The target was L-xylulose reductase.

Target sequence: MEISFKGKRILVTGAGQGIGRGIAVELWRAGANIVALSRTRSHLETLQSEYPSIDIVDVDIADWQKTREVVESLGHFDALVNNAAIAICEPFLECSASSFDKTFDVNVKAVLNISQIVARKMVENKTAGAIVNISSQASKAALKDHAIYSASKGALDALTRVMAMELGPHGIRVNCVNPTVILTEMAKAGGWNDPERGKDMKSKIPLGRFGEVSEVVNAVVFLLSEKSSMITGVELPIDGGFLAT

Starting minibinder sequence: MTEKEKLAEKRAKYVDENIDELGGDLTPEEKKAYAEALKRVILGDEDSLTPEQKKLYDRVSQQMMRF

Structure prediction before any mutation:
């Protein structure tokens, strides 16, 4: 069954590479007018060179006030994908206040900031809307050296539920996805596509493998589409069964 | 160059260009050490890493799998 976003304007954060880039491209292929946002303009420029009709915007979303100014200037959106994130890995006993602040500024506070601006305009325009937050299996499973990252994704899951509750009366749905390891170019560069790398982790995944970018993209596209019109406030694992075990 | 040597150089170049996206405060020395450790692992020389190099390799590689 085909999903169309023709006539829809969609904001995707962290869209310069990886999962966010894959989401932006597939929504564009489905007819959406895309605004791709990230802090790294050169990645956005490569995206726009391949897809000239995709609008690009660079901003460091850790900067609360600058982010508000930029996002407010962009106008109305019918959907939002909050994908931008950072990951700092430290043993629990070595976690720093600086790592905490940096991680929460991006993974939690910026999501609240951007979502508030976008959702307020949806409400004012009386448009049915959809928001998807890119969380992680780490919000629900203990992973070594992930204390701050996991806390930030747990907070994002909680924020998703409150947004769904409060925005539902306005016809706005809000969900998150919780991927396992996804074989982006960054993950591959770290060796995670090598047969022996991550063997122990894969053994805990019932489907026996890491995910592909397209497998996250497909779930996000579905959750943004009218095909999921009764789905809001869910936390959808894209993890090959990892969290079920 | 062998296929493993080509892969090692390709991944080290990608890392050099993109590692700042992780959001951590890696020093230039740590970035260089990671790229060298990554090459050794690809070339099958992981056992040559010191415990400190192995720690850095494992930590940064874990961060990369989140992107």
């Amino acid at each position: 069954m085909e999903i169309s976003f023709k006539g829809k304007r969609i904001l995707v954060t962290g869209a310069g590479q990886g999962i966010g880039r894959g989401i932006a491209v597939e929504l564009w292929r489905a007819g959406a007018n895309i605004v791709a946002l990230s802090r790294t303009r050169s990645h956005l420029e490569t995206l726009q060179s391949e897809y000239p009709s995709i609008d690009i915007v660079d901003v460091d979303i850790a900067d609360w006030q600058k982010t508000r100014e930029v996002v407010e200037s962009l106008g109305h959106f019918d959907a939002l994908v909050n994908n931008a994130a950072i990951a700092i890995c430290e043993p629990f006993l070595e976690c720093s206040a600086s790592s905490f602040d940096k991680t929460f500024d991006v993974n939690v506070k910026a999501v609240l900031n951007i979502s508030q601006i976008v959702a307020r305009k949806m409400v004012e325009n009386k448009t049915a809307g959809a928001i998807v937050n890119i969380s992680s299996q780490a919000s629900k499973a203990a992973l070594k050296d992930h204390a701050i990252y996991s806390a930030s994704k747990g907070a994002l899951d909680a924020l998703t539920r409150v947004m769904a509750m409060e925005l539902g009366p306005h016809g706005i749905r809000v969900n998150c996805v919780n991927p396992t390891v996804i074989l982006t170019e960054m993950a591959k560069a770290g060796g995670w596509n090598d047969p022996e790398r991550g063997k122990d982790m894969k053994s805990k995944i019932p489907l026996g493998r890491f995910g592909e970018v397209s497998e996250v993209v497909n779930a996000v596209v579905f959750l943004l589409s009218e095909k999921s019109s009764m789905i809001t406030g869910v936390e959808l694992p894209i993890d090959g069964g990892f969290l079920a075990t | 160059m062998t296929e493993k040597e080509k892969l090692a150089e390709k991944r080290a170049k990608y890392v050099d260009e993109n590692i700042d996206e992780l959001g951590g405060d890696l020093t230039p020395e740590e970035k260089k050490a990671y790229a060298e450790a990554l090459k050794r692992v690809i070339l099958g020389d992981e056992d040559s890493l010191t415990p400190e190099q192995k720690k850095l390799y494992d930590r940064v590689s874990q961060q990369m799998m989140r992107f």

All structures and effects on binding below were computed, not measured, and are at best plausible estimates.

## Variant 1: Val15Thr/Leu22Thr

Val15Thr/Leu22Thr was modeled first and appeared to impair binding relative to the starting design, which served as the reference. In binder helix 1, Thr22 kept the backbone hydrogen bond to target Ala87 but lost leucine's packing against target Met186, while position 15 still only grazed target Ala189. Binder Tyr14, Met64 and Met65 also lost contacts. Reduced hydrophobic burial was a plausible cause, although the substitutions were not separated.

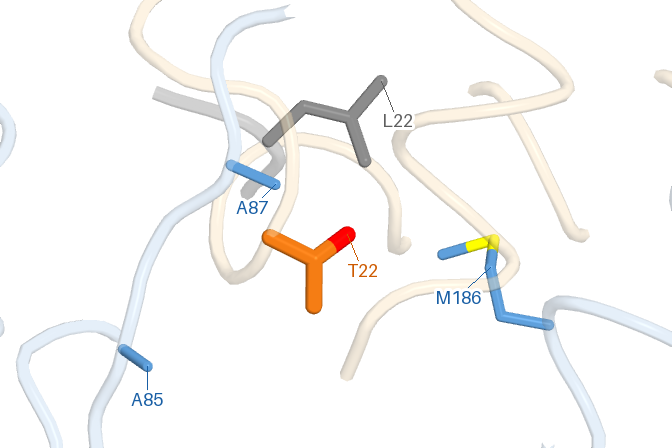
Leu22Thr beside target Ala85, Ala87 and Met186, with the old side chain gray, the new one orange and target residues blue. In every panel, a dashed line is a polar contact in that particular model; only those that persist from model to model count as bonds in the text.

## Variant 2: Gln62Val

By the calculation, Gln62Val appeared neutral for binding. In helix 3, glutamine had hydrogen-bonded to target Asp145 and rested against His146; valine met target Trp192 instead. The new nonpolar contact may have offset the lost polar one. The reference was unchanged.

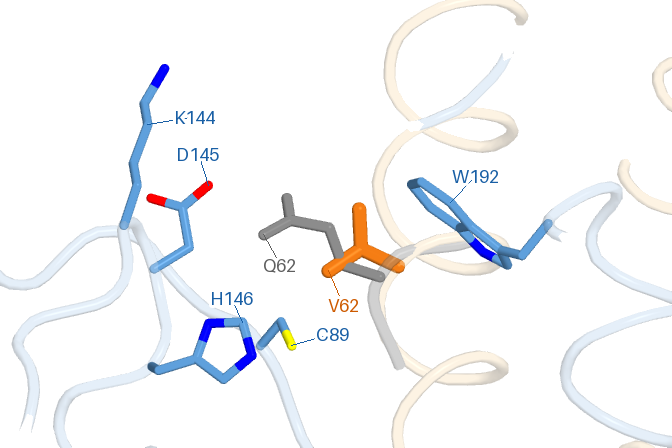
Gln62Val with target Asp145, His146 and Trp192.

## Variant 3: Glu21Leu/Phe67Ile

The model suggested that Glu21Leu/Phe67Ile left affinity about where it was. Leu21 in helix 1 gave up a hydrogen bond to target Thr40 and lay against Gln17, His43 and Met186. The binder's terminal residue moved from the patch around target Ala85 to one including Leu143 and Val181, and binder Arg66 lost its hold on target His146. Gains and losses seemed to cancel, and neither substitution was kept.

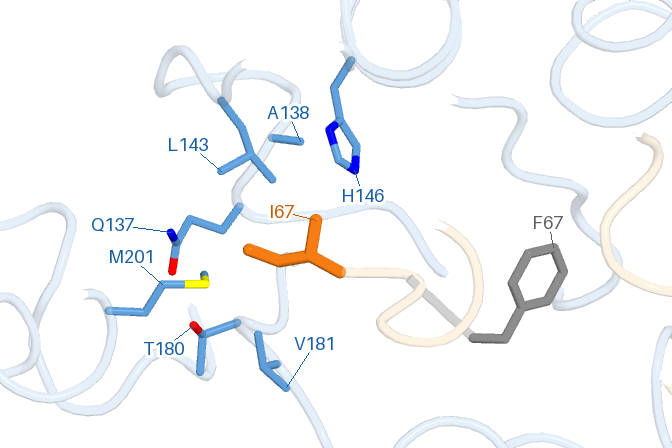
Phe67Ile, with the old binder laid onto the new pose, near target Gln137, Leu143, Thr180 and Val181.

## Variant 4: Leu22Tyr/Tyr34Ser

The binder carrying Leu22Tyr/Tyr34Ser underperformed the reference in predicted binding. Tyr22 retained leucine's contacts and added target Gln17, while Ser34 in helix 2 lost a marginal contact with target Gly190. Binder Arg11, Gln63 and Met64 shed interactions, though others formed, so the pair may have disturbed the wider fit.

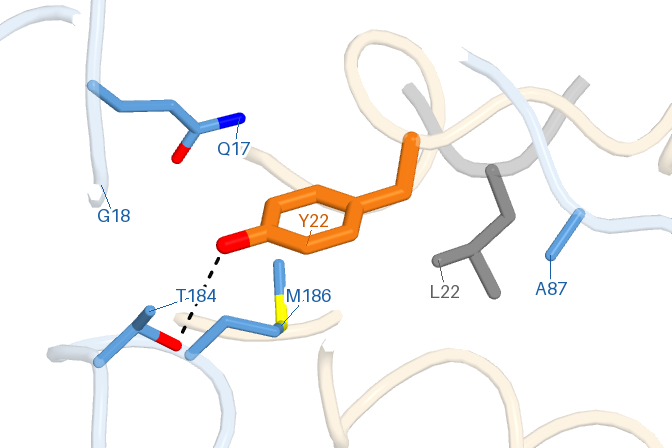
Leu22Tyr among target Gln17, Ala87 and Met186.

## Variant 5: Glu21Gln/Asp58Leu

After Glu21Gln/Asp58Leu, the binder was predicted to bind more loosely. Gln21 reproduced glutamate's contacts with target Thr40 and His43, and Leu58 in helix 3 no longer brushed target Arg197. Binder Leu22 and Gln63 lost hydrogen bonds to the target Ala87 backbone. Each substitution also removed a negative charge near a target arginine, which may have contributed.

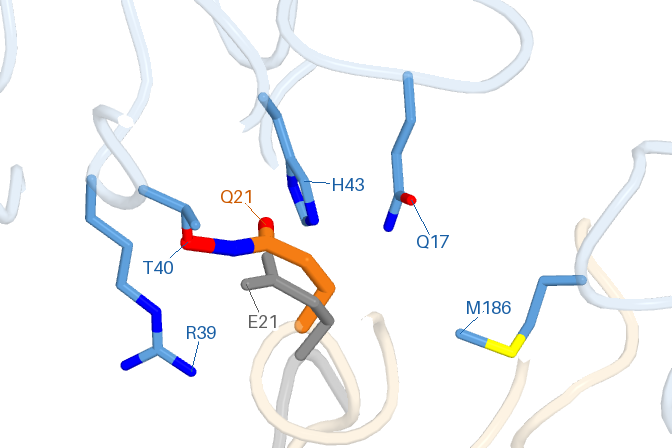
Glu21Gln facing target Arg39, Thr40 and His43.

## Variant 6: Arg11His/Asn18Phe

Following Arg11His/Asn18Phe, computed affinity fell far below that of the reference. In helix 1, Arg11 had hydrogen-bonded to target Asn193 and the Lys188 backbone, and Asn18 to target His43. The variant could not be placed reliably on the target, leaving no new contacts to interpret.

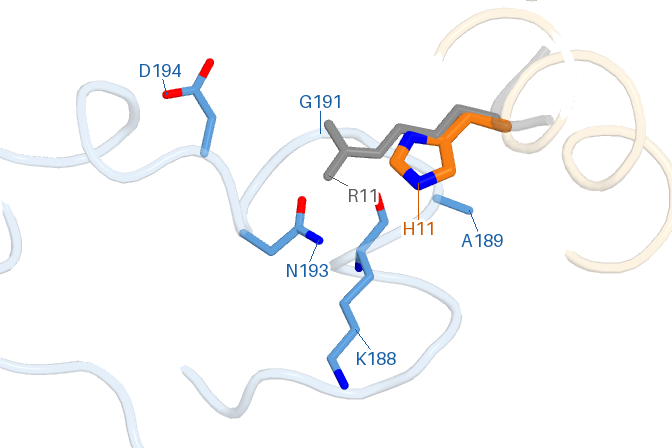
Arg11His near target Lys188, Ala189 and Asn193.

## Variant 7: Tyr14Phe/Asn18His/Leu22Met/Gln62Met

Tyr14Phe/Asn18His/Leu22Met/Gln62Met was modeled next and appeared to enhance binding. Phe14 lost tyrosine's hydrogen bond to target Gln17 but stayed against Glu185, Met186 and Ala189. His18 preserved the hydrogen bond to target His43 and added ring packing against it and Gln17. Met22 kept the backbone bond to target Ala87, and Met62 lay against target Cys89 and His146. Added packing may have helped, but no single substitution could be credited. This became the reference.

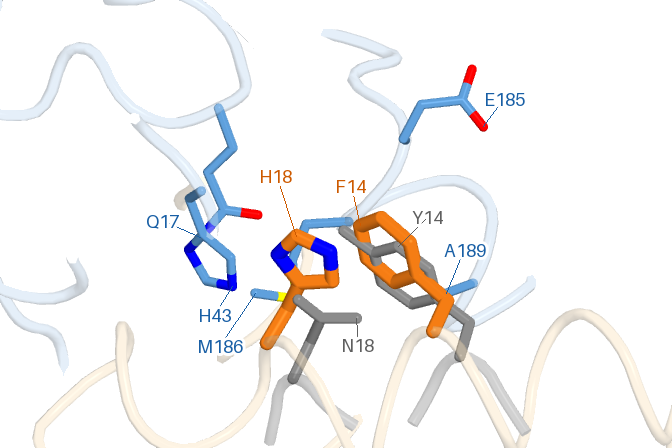
Tyr14Phe and Asn18His with target Gln17, His43, Glu185, Met186 and Ala189.

## Variant 8: Arg11Tyr

According to the prediction, Arg11Tyr boosted binding. Tyrosine gave up arginine's hydrogen bonds and settled against target Lys188 and Ala189, suggesting that a ring suited this surface of lysine methylenes and an alanine methyl. Binder Ser61 gained a hydrogen bond to the target Gly190 backbone, and binder Glu46 a salt bridge with target Arg197. Tyr11 was carried forward.

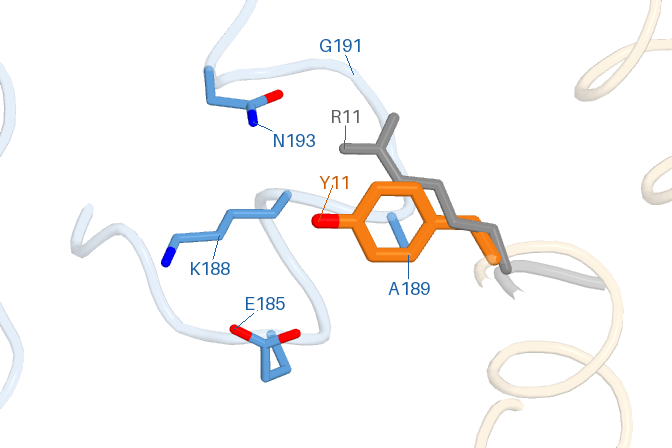
Arg11Tyr beside target Lys188, Ala189 and Asn193.

## Variant 9: Leu56Phe/Arg66Thr

The model indicated that Leu56Phe/Arg66Thr, both in helix 3, left affinity higher than before. Thr66 kept arginine's contacts with target Ala87, His146 and Tyr149 and added a backbone hydrogen bond to Tyr149. Binder Glu21 gained a salt bridge with target Arg39, while binder Phe67 lost some contacts. A compact polar residue may have fitted better at 66, but an indirect effect of Phe56, which had no stable target contact, remained possible. Both entered the reference.

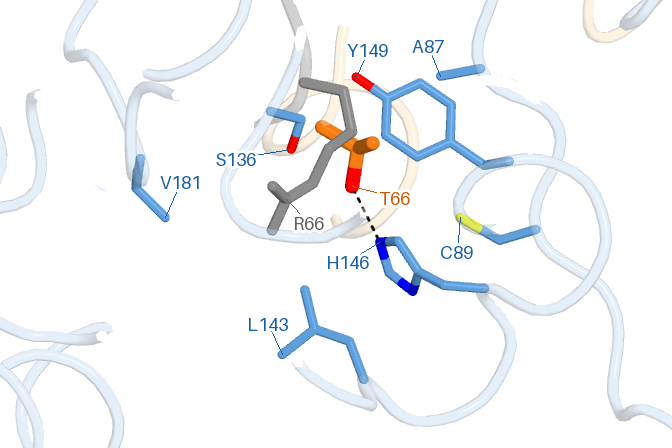
Arg66Thr among target Ala87, His146 and Tyr149.

## Variant 10: Tyr11Phe

With Tyr11Phe, the binder fell short of the reference in modeled binding. The ring still lay against target Lys188 and Ala189, and the deleted hydroxyl had shown no hydrogen bond to the target, so local contacts did not explain the result. Farther away, binder Glu21 lost its salt bridge with target Arg39.

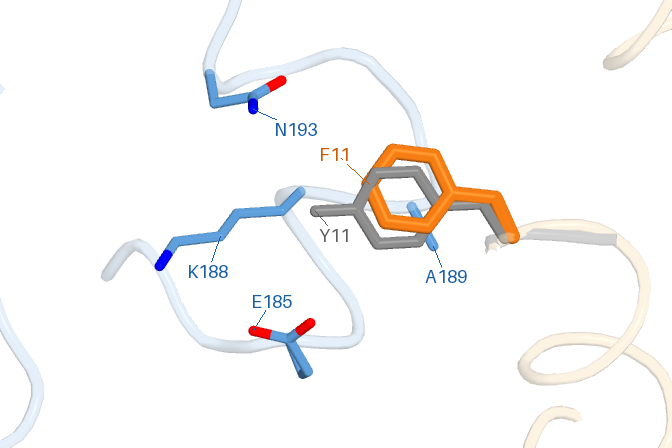
Tyr11Phe with target Glu185, Lys188, Ala189 and Asn193.

## Variant 11: Tyr11Phe/His18Phe

After Tyr11Phe/His18Phe, the binder was expected to bind far more loosely. Phe18 touched target Gln17, His43 and Met186 but could not hydrogen-bond to His43, and Phe11 retained only target Ala189. The drop exceeded that for Tyr11Phe alone, suggesting that extra packing at position 18 was a poor exchange for its hydrogen bond.

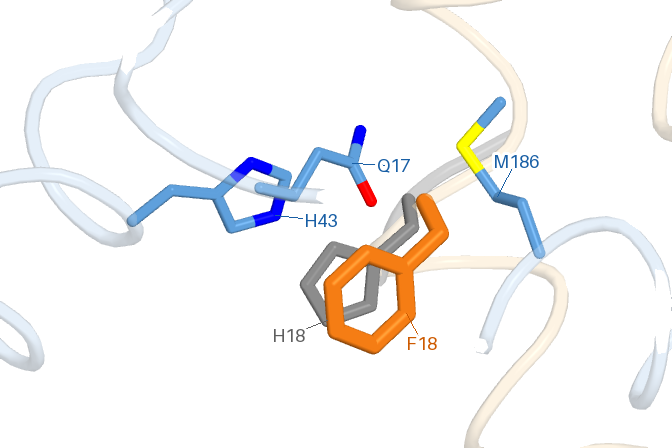
His18Phe near target Gln17, His43 and Met186.

## Variant 12: Phe14Met/Glu21Asp/Met22Arg/Met62Leu

Following Phe14Met/Glu21Asp/Met22Arg/Met62Leu, predicted affinity decreased sharply. Met14 lost target Ala189, and Asp21 hydrogen-bonded to target Thr40 and His43 without bridging to Arg39. Arg22 kept the backbone bond to target Ala87, Leu62 added target Trp192, and binder Phe67 left target Ala85 and Met186. Losing the ring at 14 or placing a charge at 22 could have been costly, but neither was isolated.

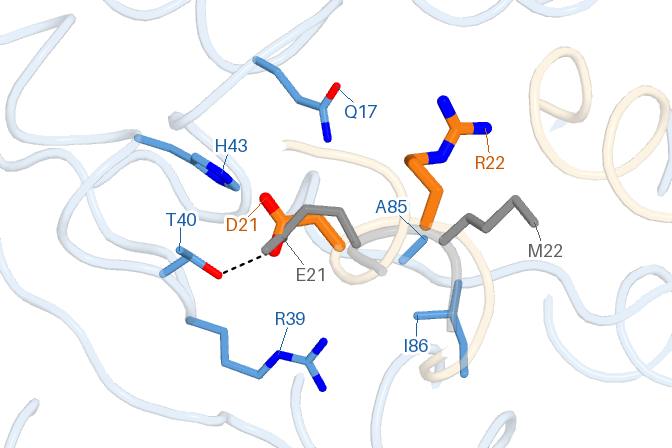
Glu21Asp and Met22Arg with target Arg39, Thr40, His43, Ala85 and Ile86.

## Variant 13: Phe14Met/Glu21Asp/Ser61Gln/Thr66Met

When modeled, Phe14Met/Glu21Asp/Ser61Gln/Thr66Met appeared to impair binding severely. Met14 and, in helix 3, Gln61 preserved their predecessors' contacts, and Asp21 held the salt bridge with target Arg39. Met66 occupied threonine's site but lost the hydrogen bonds to target His146 and Tyr149, one plausible cause. Binder Lys54 also came close to the like-charged target Arg197.

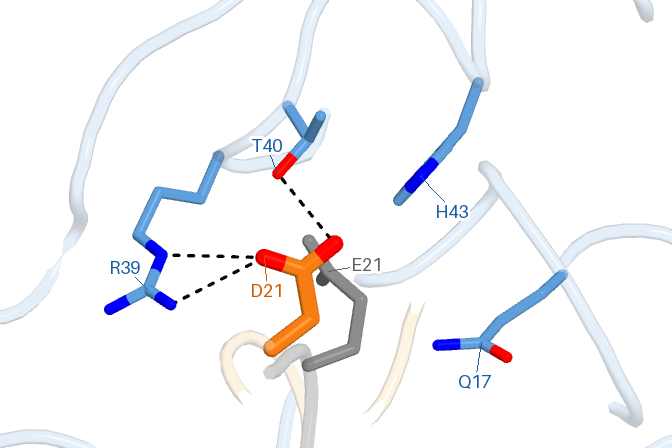
Glu21Asp facing target Gln17, Arg39, Thr40 and His43.

## Variant 14: Asp20His/Glu21Asp/Glu46Lys/Phe67Tyr

In the calculation, Asp20His/Glu21Asp/Glu46Lys/Phe67Tyr appeared neutral. His20 in helix 1 added a hydrogen bond to target Thr40, and Asp21 traded the salt bridge with target Arg39 for hydrogen bonds to Gln17 and His43. Loop position 46 had no lasting target contact in either design. Tyr67 kept phenylalanine's packing and also reached target Gln17. The exchanges seemed to balance, and the reference stood.

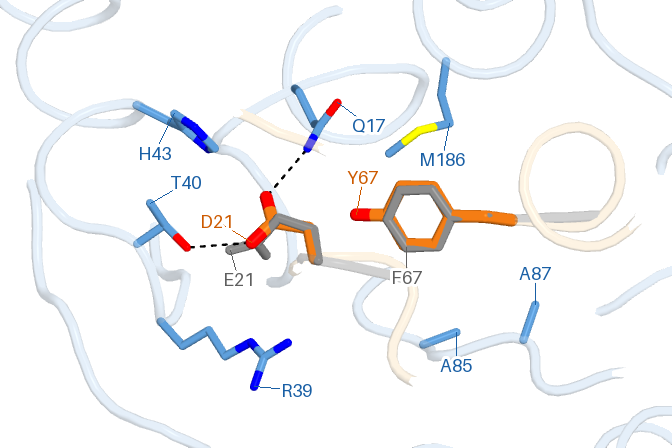
Glu21Asp and Phe67Tyr among target Gln17, Thr40, His43, Ala85 and Met186.

## Variant 15: Ser61Glu/Thr66Met

The binder bearing Ser61Glu/Thr66Met trailed the reference by a wide margin in predicted binding. Glu61 gained a salt bridge with target Arg197 but lost the hydrogen bond to the Gly190 backbone. Met66 again lacked the bonds to target His146 and Tyr149. That recurring loss suggested a need for polarity at 66, although position 61 had changed on both occasions.

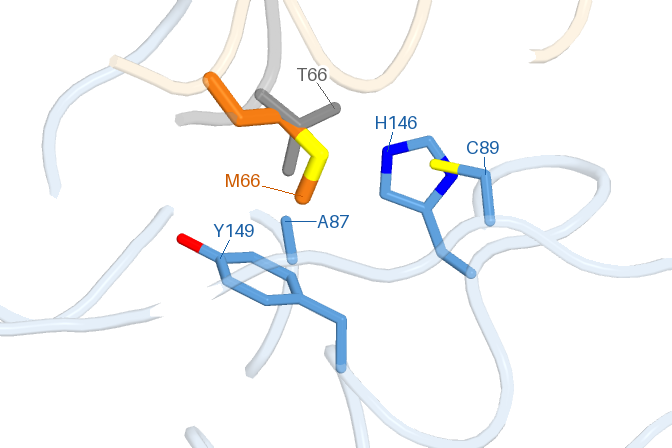
Thr66Met with target Ala87, Cys89, His146 and Tyr149.

## Variant 16: Met22Phe

After Met22Phe alone, modeled binding was much looser. The backbone bond to target Ala87 persisted, but the ring found no steady packing, and neighboring binder Glu21 exchanged its salt bridge with target Arg39 for a hydrogen bond to His43. A rigid ring may have fitted poorly here, though the contacts did not account for so large a loss.

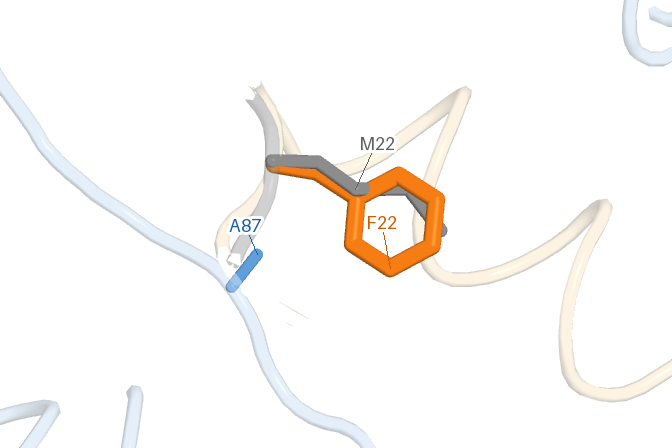
Met22Phe beside target Ala87.

## Variant 17: Glu21Asp

Following Glu21Asp alone, computed affinity was roughly maintained. The shorter acid lost the salt bridge with target Arg39 but hydrogen-bonded to Gln17, Thr40 and His43. The bridge thus seemed replaceable, and this substitution by itself was unlikely to explain variants 12 and 13. The reference kept Glu21.

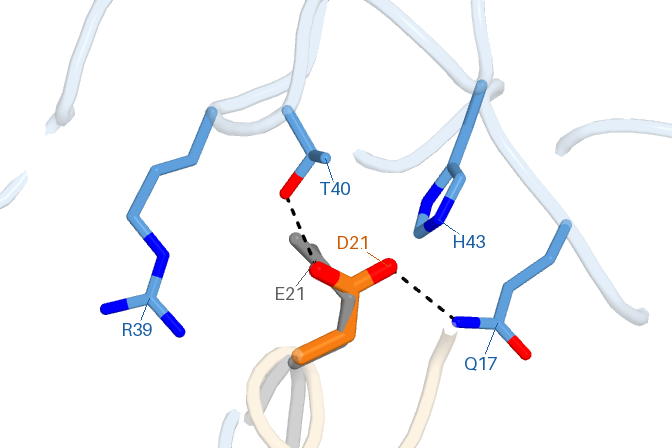
Glu21Asp near target Gln17, Arg39, Thr40 and His43.

## Variant 18: Phe14Asn/Glu21Asp/Asp25Ala/Met65Ala

Phe14Asn/Glu21Asp/Asp25Ala/Met65Ala, as modeled, appeared to weaken binding greatly. Asn14 lost the packing against target Glu185, Met186 and Ala189, and loop residue Ala25 lost the salt bridge with target Lys102. Ala65 in helix 3 made a backbone bond to target Ile182 but no longer reached Val181, Trp192 or Met201. The binder shifted on the target, probably because several anchors were removed together.

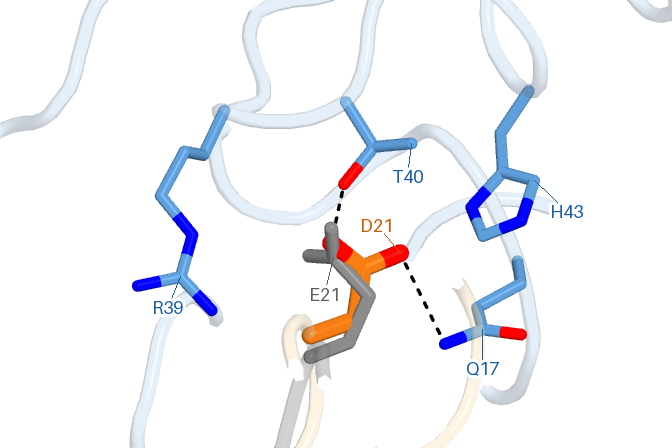
Glu21Asp with target Gln17, Arg39, Thr40 and His43.

## Final design

Variant 9 was the best overall, with a confidently modeled interface and far better predicted binding than the start. It carried Arg11Tyr/Tyr14Phe/Asn18His/Leu22Met/Leu56Phe/Gln62Met/Arg66Thr.

Final sequence: MTEKEKLAEKYAKFVDEHIDEMGGDLTPEEKKAYAEALKRVILGDEDSLTPEQKKFYDRVSMQMMTF

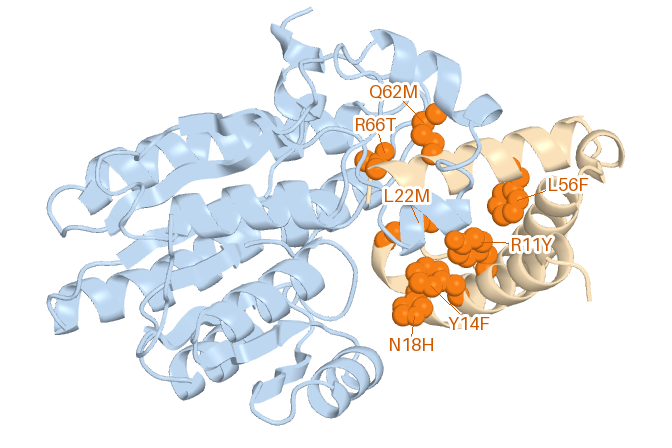
The whole final complex, with the target pale blue, the binder pale orange and side chains that differ from the start as orange spheres.

Along binder helix 1, the predictions favored aromatic residues at 11 and 14 against the target helix spanning Glu185 to Ala189, with tyrosine preferred to arginine or phenylalanine at 11. At 18 they favored histidine, which could both pack against and hydrogen-bond to target His43. Position 21 accepted either acid near target Thr40. Position 22 bonded to target Ala87 through its backbone and fared best in designs with methionine or leucine, while nearby binder Asp25 paired with target Lys102.

In helix 3, the favored design placed Met62 against target Cys89 and His146, Met64 against target Met186, and Met65 among target Val181, Trp192 and Met201. Polar residues supplied hydrogen bonds around them: Ser61 and Gln63 to the target backbone, and Thr66 to target His146 and Tyr149. Binder positions 62 and 67 tolerated some variety.

The predictions disfavored phenylalanine at 22 most directly, and also at 18. On the weaker evidence of combined substitutions, they argued against threonine, tyrosine or arginine at 22, losing the ring at 14, lengthening 61 and 66 together, and trimming 25 and 65 to alanine.